# An antibody Fv meets the UPF0235 protein FHY64_10160

The target is FHY64_10160, a small UPF0235 family protein from Rhodobacterales. The site addressed by this antibody Fv consists mostly of beta strands, bordered by loops and a short stretch of helix.

Target sequence: MPDLSHLAEPGTEIAVRVTPKASRARIELADDGTVKVWVTVSPEGGKANDAVIRQLAKALGVPKTALTLVRGAASRDKVVRLDHSTWRRR

Starting Fv: VH: EVQLVQSGAEVKKPGESLKISCKGSGYYVTNIQIAWVRQMPGKGLEWMGMIFLYKGTTRYSPSFQGQVTISADKSITTAYLQWSSLKASDTAMYYCARVVPTFGNKFDYWGQGTLVTVSS VL: DIVMTQTPLSSPVTLGQPASISCRSSQSLVNSEGDTHLSWLQQRPGQPPRLLIYKVSNRYSGVPDRFSGSGAGTDFTLKISRVEAEDVGVYYCMQTLQTPYTFGGGTKVEIK

Computed backbone of the complex, before any changes:
């Protein structure tokens, strides 16, 4: 699991490129800045989108509830927003 | 809202150095690149190169490799374009643009431009 | 380097009539994942460029639906269904498949 916590700025968006039906789940930051996410589930939106959020949350070091899919629900090109109110320290 | 604000117009003489800036503000995608694009008077657009704001890595067009330096200060979301020794042929409008590495590497926000005039 | 060729160089159009701009690339703009890296930009007089279309046919946010893009492989078209006065400017196609990124030579749209 790569450490992408440096991308975890509240109120920002993270663009991701998704590969569904992969043999194993993984996430990486490409040299050009693309956050690539491989998920094992089919491309049907609900399950693939949930897997993307789970993977990204783990790599960012934030709770899943801090992430909202704001664009690309039915696309391999997705934008995920890091909500600045849900992961503040207590 | 995302904005790219460039430094003001410059009037220079051949041989002088120059560093111009492109500051991003507002809500933004954190994994982006900043590109520099030249437009000579009355001419089309030319991609000069880009910087990967997060990693600081650069990519230059072969036509501009060694002619300019692209750099960034990610703490203030600012990219720079710089010449060590300007030539009259550097007279042009210079734009910065945000490049999102997904969505076909789209150039979705553009700065207002910095006019650089180099004359004796 | 990928050469981008636009035609026509100038497109004078009667207000309210359609305009069509062609762009050809010297090689395919399709990447290994099947995406086509072709964008269209508009530059109004005295203004910076702005994005109209990305990935051949995707209209950018805030771009009117009279603008549409089409094409495949090496041949692409930008259409304006009904030209308005605000559409005057120079239009560029651009490839973002591989560096150096390259632009077409531009097409000037003007009202006659």

Every structure and binding outcome here is an in silico prediction, with nothing measured in the lab. Each mutant is compared with the reference, the best design up to that point. Antibody residues are marked VH or VL and numbered sequentially along each chain; unmarked residues belong to the target.

## VH loops and the charged rim

What happens with VH F103E, in CDR-H3? The swap is expected to hurt. In the starting design, the phenylalanine lies against Arg71, Asp77, Lys78 and Val79. Glutamate gives up that broad aromatic surface, a plausible cost, but the mutant cannot be placed reliably on the target, so its contacts are unknown.

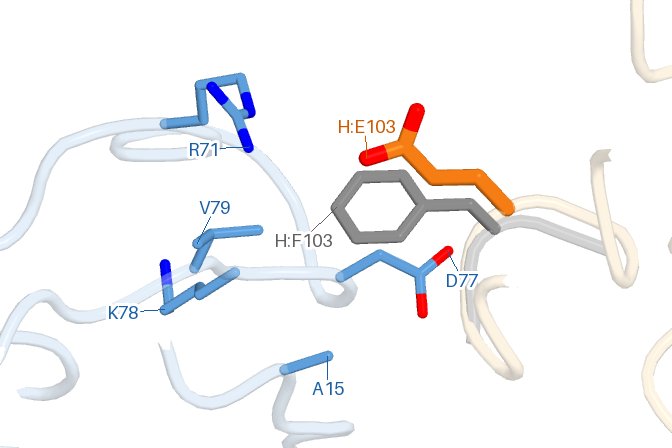
VH F103E beside Arg71, Asp77, Lys78 and Val79, with the old side chain gray, the new one orange and target residues blue. The close-ups each come from a single predicted structure, whose polar contacts are dashed; the text follows the consensus of the predictions, so the two can differ.

How does VH N31G fare in CDR-H1? The modelled interaction gets weaker. The asparagine hydrogen-bonds to the backbone of Ala15 and Gly33 and touches Val35, linking two stretches of the target. No dependable pose emerges for the mutant, but glycine has no side chain to make such a link.

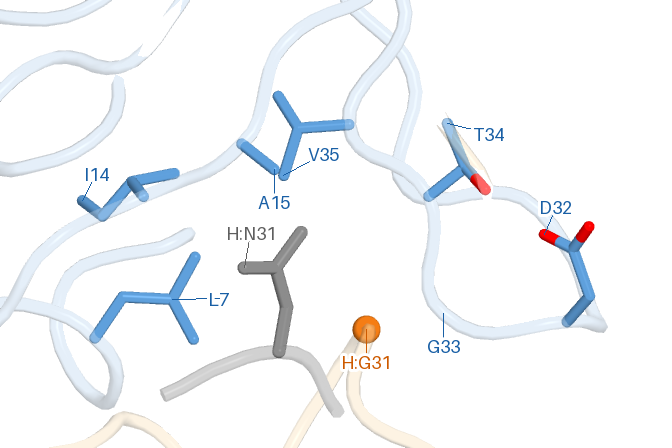
VH N31G near Ala15, Gly33 and Val35.

What about VH K55V + VL D35Y? Together they are expected to hurt. Both swaps remove a charge that has a partner: VH Lys55 forms a salt bridge with Asp31, and VL Asp35 with Arg17. Losing these pairings may explain the result, although the new geometry is uncertain and neither swap is tested alone.

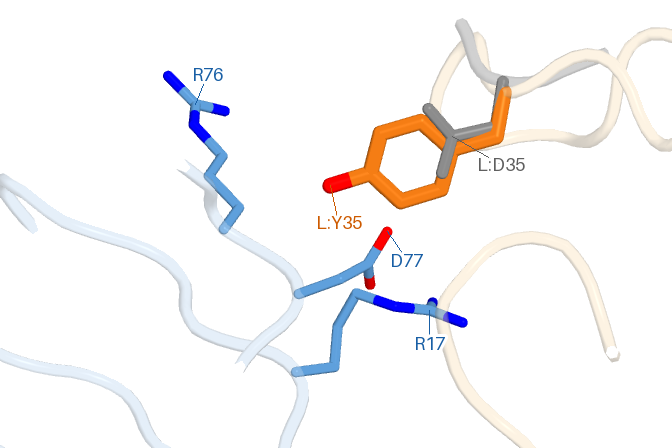
VL D35Y with Arg17, Arg76 and Asp77.

What does VH N31R do? It makes the modelled interaction much weaker. Arginine can donate hydrogen bonds, but it is charged and probably too long to reach the backbone of Ala15 and Gly33 as asparagine does. There is no trustworthy structure to confirm that reading.

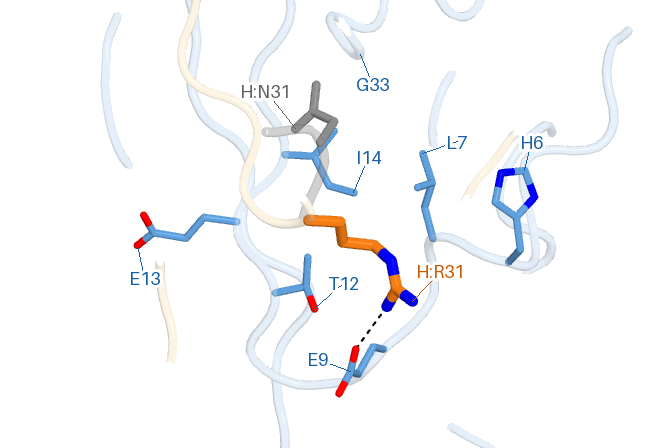
VH N31R among His6, Leu7, Glu13, Ile14 and Gly33.

Where does VH F52H + VL E33M land? This pair is expected to hurt badly. VH Phe52 rests on Asp31, Asp32 and Gly33, while VL Glu33 makes salt bridges to Arg17 and Arg76. Histidine offers a smaller, more polar ring, and methionine has no charge to pair. Either could matter, and the mutant's binding mode is unresolved.

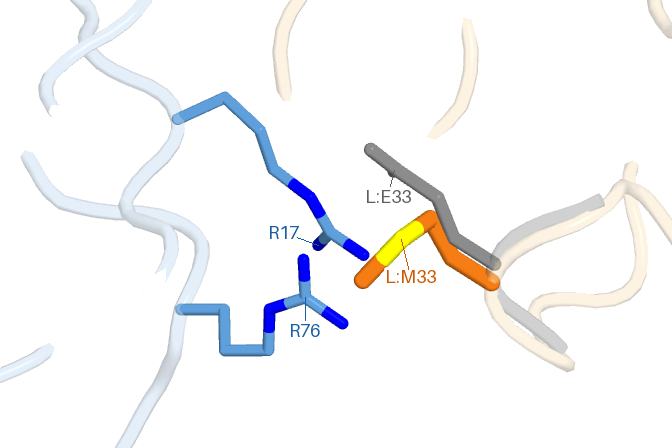
VL E33M beside Arg17 and Arg76, with the mutant superimposed on the reference pose.

## Along the central strand

Does VH T30S make a difference? The modelled interaction is about the same, so the swap is not kept. Serine loses threonine's packing against Thr12 but retains the backbone-to-backbone hydrogen bond with Glu13, which needs no particular side chain. Next door, VH Val29 picks up contact with Ile14, perhaps offsetting the loss.

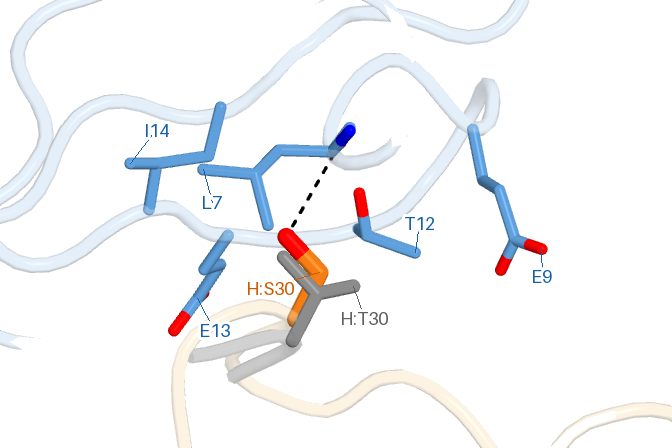
VH T30S alongside Thr12, Glu13 and Ile14.

And VH P101T, over in CDR-H3? It is expected neither to help nor to hurt, and proline stays. The ring's packing against Gly33 and Thr34 gives way to a hydrogen bond with Thr34, while VH Thr102 gains contact with Asp77. It looks like an even trade.

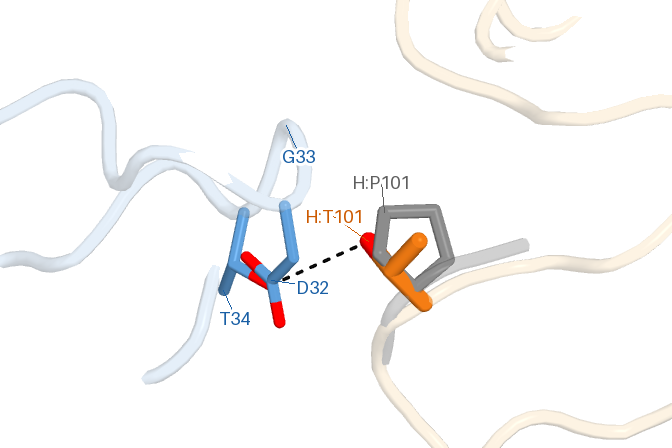
VH P101T next to Asp32, Gly33 and Thr34.

How does VH N31L compare? The modelled interaction weakens, and the mutant has no well-defined placement. Leucine is close to asparagine in size, but its side chain cannot hydrogen-bond to Ala15 or Gly33. Taken with glycine and arginine, this suggests that the position needs both a compact shape and a polar tip.

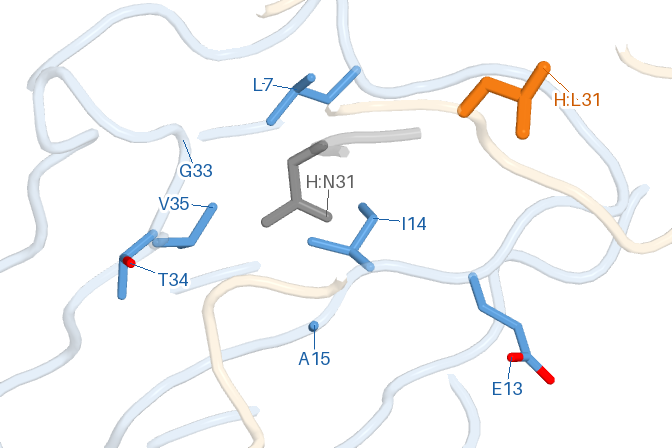
VH N31L overlaid on the reference pose, near Ala15, Gly33 and Val35.

What comes of VH T102V? The swap is expected to help, and this mutant becomes the reference. Valine has nearly threonine's shape, with a methyl in place of the hydroxyl. It keeps the contacts with Ala15, Val16 and Arg17 and adds Asp77, while VH Pro101 gains a backbone hydrogen bond to Thr34. The hydroxyl had no evident bonding partner on the target, so a nonpolar group probably sits more comfortably against this strand.

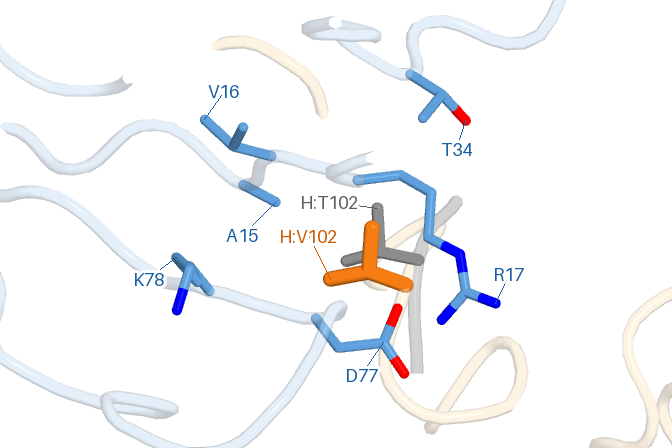
VH T102V with Ala15, Val16, Arg17 and Asp77.

From there, what does VH Y54S + VH V102Y do? The modelled interaction gets far weaker, with no reliable pose to inspect. In this reference VH Tyr54 only grazes His6, whereas VH Val102 is tucked against the central strand and Asp77. A bulky tyrosine may not fit where valine does, though the serine could share the blame.

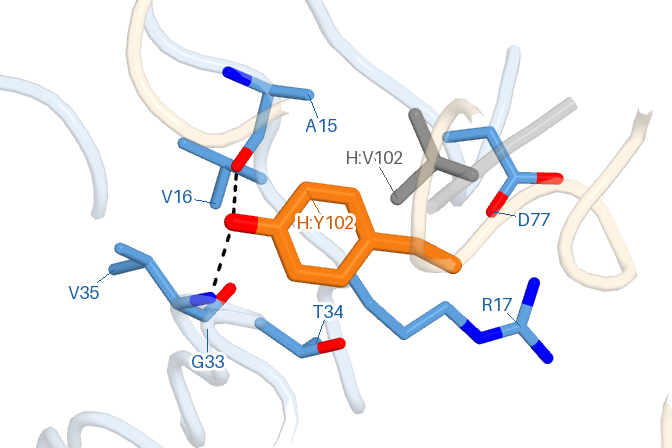
VH V102Y amid Ala15, Val16, Arg17, Thr34 and Asp77.

## VL loops around Arg17

Does VL E33D shift anything? The predicted interaction holds about level, and the reference keeps glutamate. Aspartate is one carbon shorter but preserves the salt bridge to Arg17, and it adds a backbone hydrogen bond with Arg76. Either acid appears able to reach its partner.

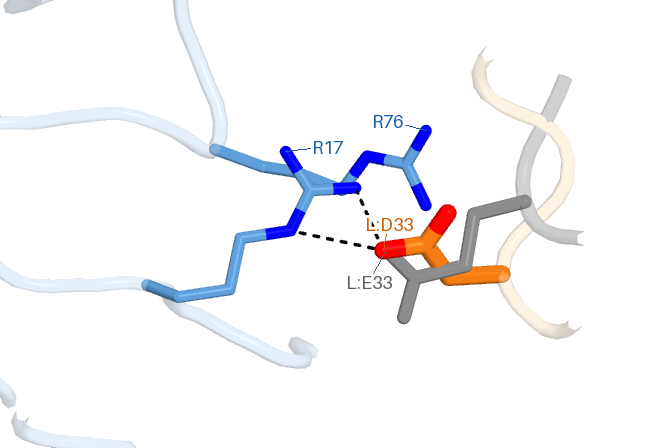
VL E33D facing Arg17 and Arg76.

What about VL K55Y, in CDR-L2? The modelled interaction gets stronger, and the swap joins VH T102V in the reference. Lysine forms a salt bridge with Asp77 but also brings a positive charge close to Arg17. Tyrosine hydrogen-bonds to Asp77 and leans against it, probably keeping the useful partner while relieving the repulsion. The gain comes even though VH Phe103 loses touch with Val79.

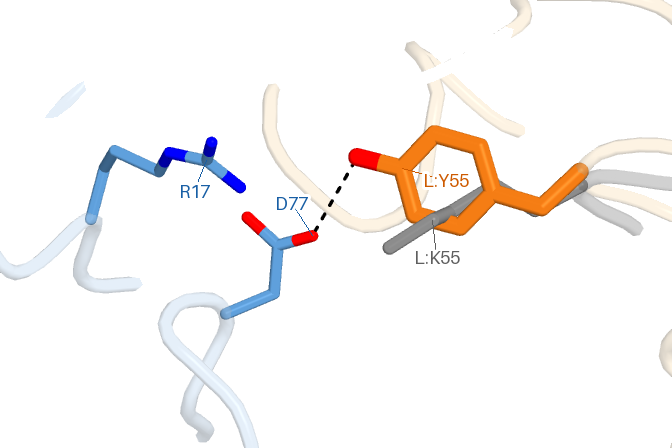
VL K55Y beside Arg17 and Asp77.

## CDR-H1 and CDR-H3 on the strands

How does VH Y27Q + VH V100L turn out? The pair is expected to help, and both swaps are carried forward. VH Gln27 keeps the tyrosine's contact with Glu13 and adds a hydrogen bond to the Gly11 backbone. The longer VH Leu100 settles against Ala15, which valine only brushed. Elsewhere, VH Thr30 trades packing for a hydrogen bond at Thr12, and VH Phe103 loses contact with Lys78. Either swap, or both, could supply the gain.

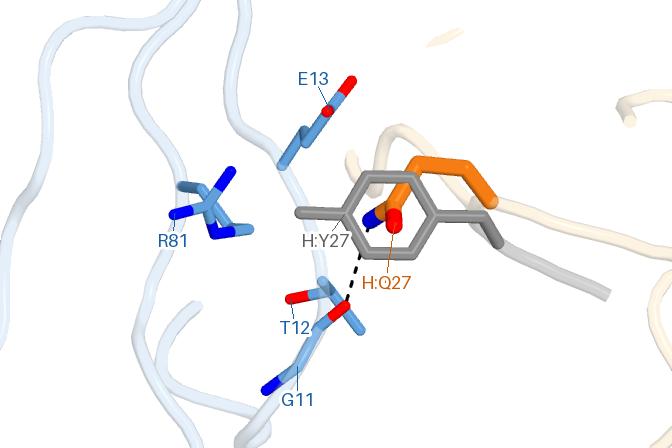
VH Y27Q near Gly11, Thr12 and Glu13.

What follows from VH F103N + VL Y55R? The modelled interaction becomes much weaker. Asparagine keeps the packing and backbone hydrogen bond that phenylalanine now has with Asp77, but it loses Arg71. VL Arg55 makes a salt bridge to Asp77 and, like the earlier lysine, puts positive charge beside Arg17. The hydrogen bonds from VH Gln27 to Gly11 and VH Thr30 to Thr12 also disappear, so the cost may be spread across the interface.

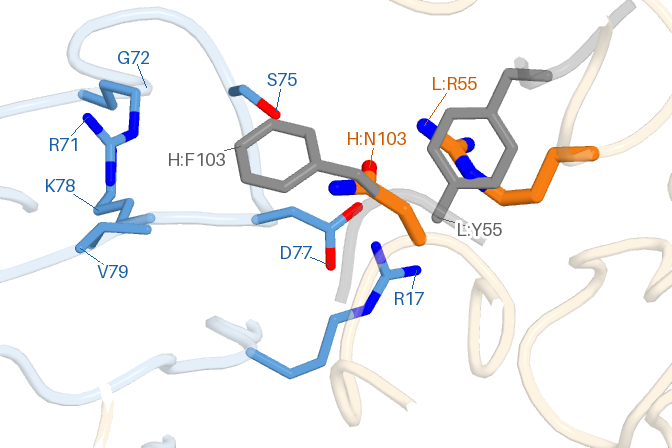
VH F103N + VL Y55R with Arg17, Arg71 and Asp77.

And VH V29T + VH F103S? This mutant is expected to hurt a great deal. VH Thr29 still touches Glu13 but lacks valine's contact with Ile14. The small serine loses Arg71 and hardly reaches Asp77, and VH Thr30 reverts from hydrogen bonding to packing at Thr12. Reduced contact at both swapped positions is a likely cause, though their shares cannot be separated.

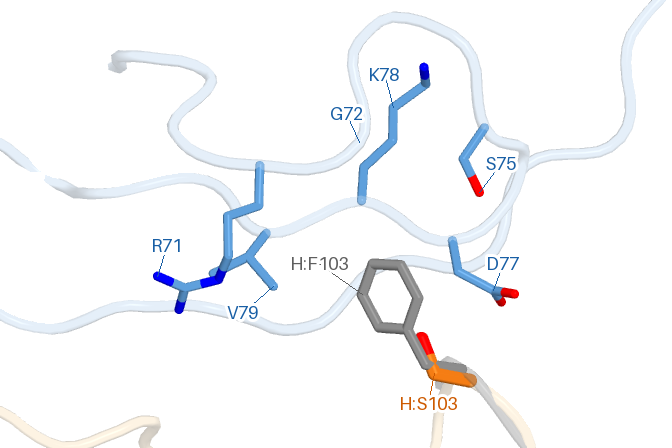
VH F103S near Arg71, Asp77 and Val79.

What does VH F103E do in the current reference? The modelled interaction is essentially unchanged, so phenylalanine stays. Glutamate retains the packing and backbone hydrogen bond at Asp77, and it replaces the ring's contact with Arg71 by a salt bridge, which may compensate. The same swap is expected to hurt in the starting design. Perhaps the intervening swaps hold the loop well enough for glutamate to find its partner, but the contacts do not settle this.

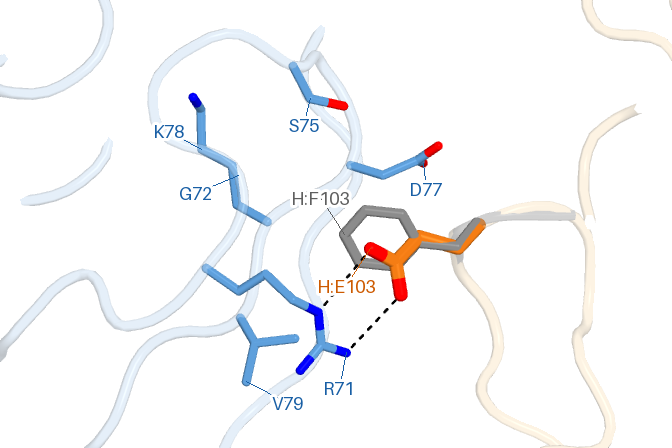
VH F103E with Arg71, Asp77 and Lys78.

## What this target wants from a binder

The best design overall carries VH Y27Q + VH V100L + VH T102V + VL K55Y. Its modelled interaction is far stronger than that of the starting Fv, and its interface is predicted with confidence.

Final Fv: VH: EVQLVQSGAEVKKPGESLKISCKGSGQYVTNIQIAWVRQMPGKGLEWMGMIFLYKGTTRYSPSFQGQVTISADKSITTAYLQWSSLKASDTAMYYCARVLPVFGNKFDYWGQGTLVTVSS VL: DIVMTQTPLSSPVTLGQPASISCRSSQSLVNSEGDTHLSWLQQRPGQPPRLLIYYVSNRYSGVPDRFSGSGAGTDFTLKISRVEAEDVGVYYCMQTLQTPYTFGGGTKVEIK

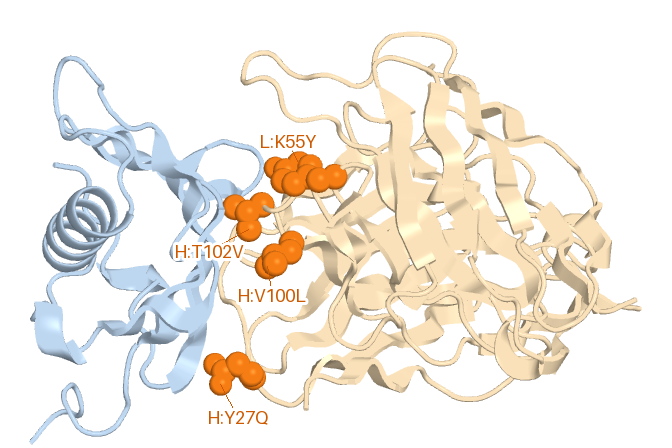
The whole final complex, with the target pale blue, the Fv pale orange and the side chains that differ from the start as orange spheres.

The predictions favor a binder that follows the strand from Gly11 to Arg17 closely. CDR-H1 pairs with the Glu13 backbone through VH Tyr28 and VH Thr30, and VH Asn31 ties Ala15 to Gly33. Asparagine is preferred there over glycine, leucine and arginine alike. In CDR-H3, a compact nonpolar valine suits VH position 102. Glutamine at VH 27 and leucine at VH 100 are favored as a pair.

At the charged rim, the predictions favor keeping acids at VL 33 and VL 35 opposite Arg17, with a neutral hydrogen-bonding tyrosine at VL 55 for Asp77. VH 103 seems to need a side chain that engages both Arg71 and Asp77. Phenylalanine does so throughout, while glutamate matches it only in the later background.

The things to avoid, beyond replacing VH Asn31, rest mostly on paired swaps and are therefore less certain: positive charge beside Arg17, a bulky ring at VH 102, a short polar side chain at VH 103, and giving up the aromatic and charged contacts of CDR-H2.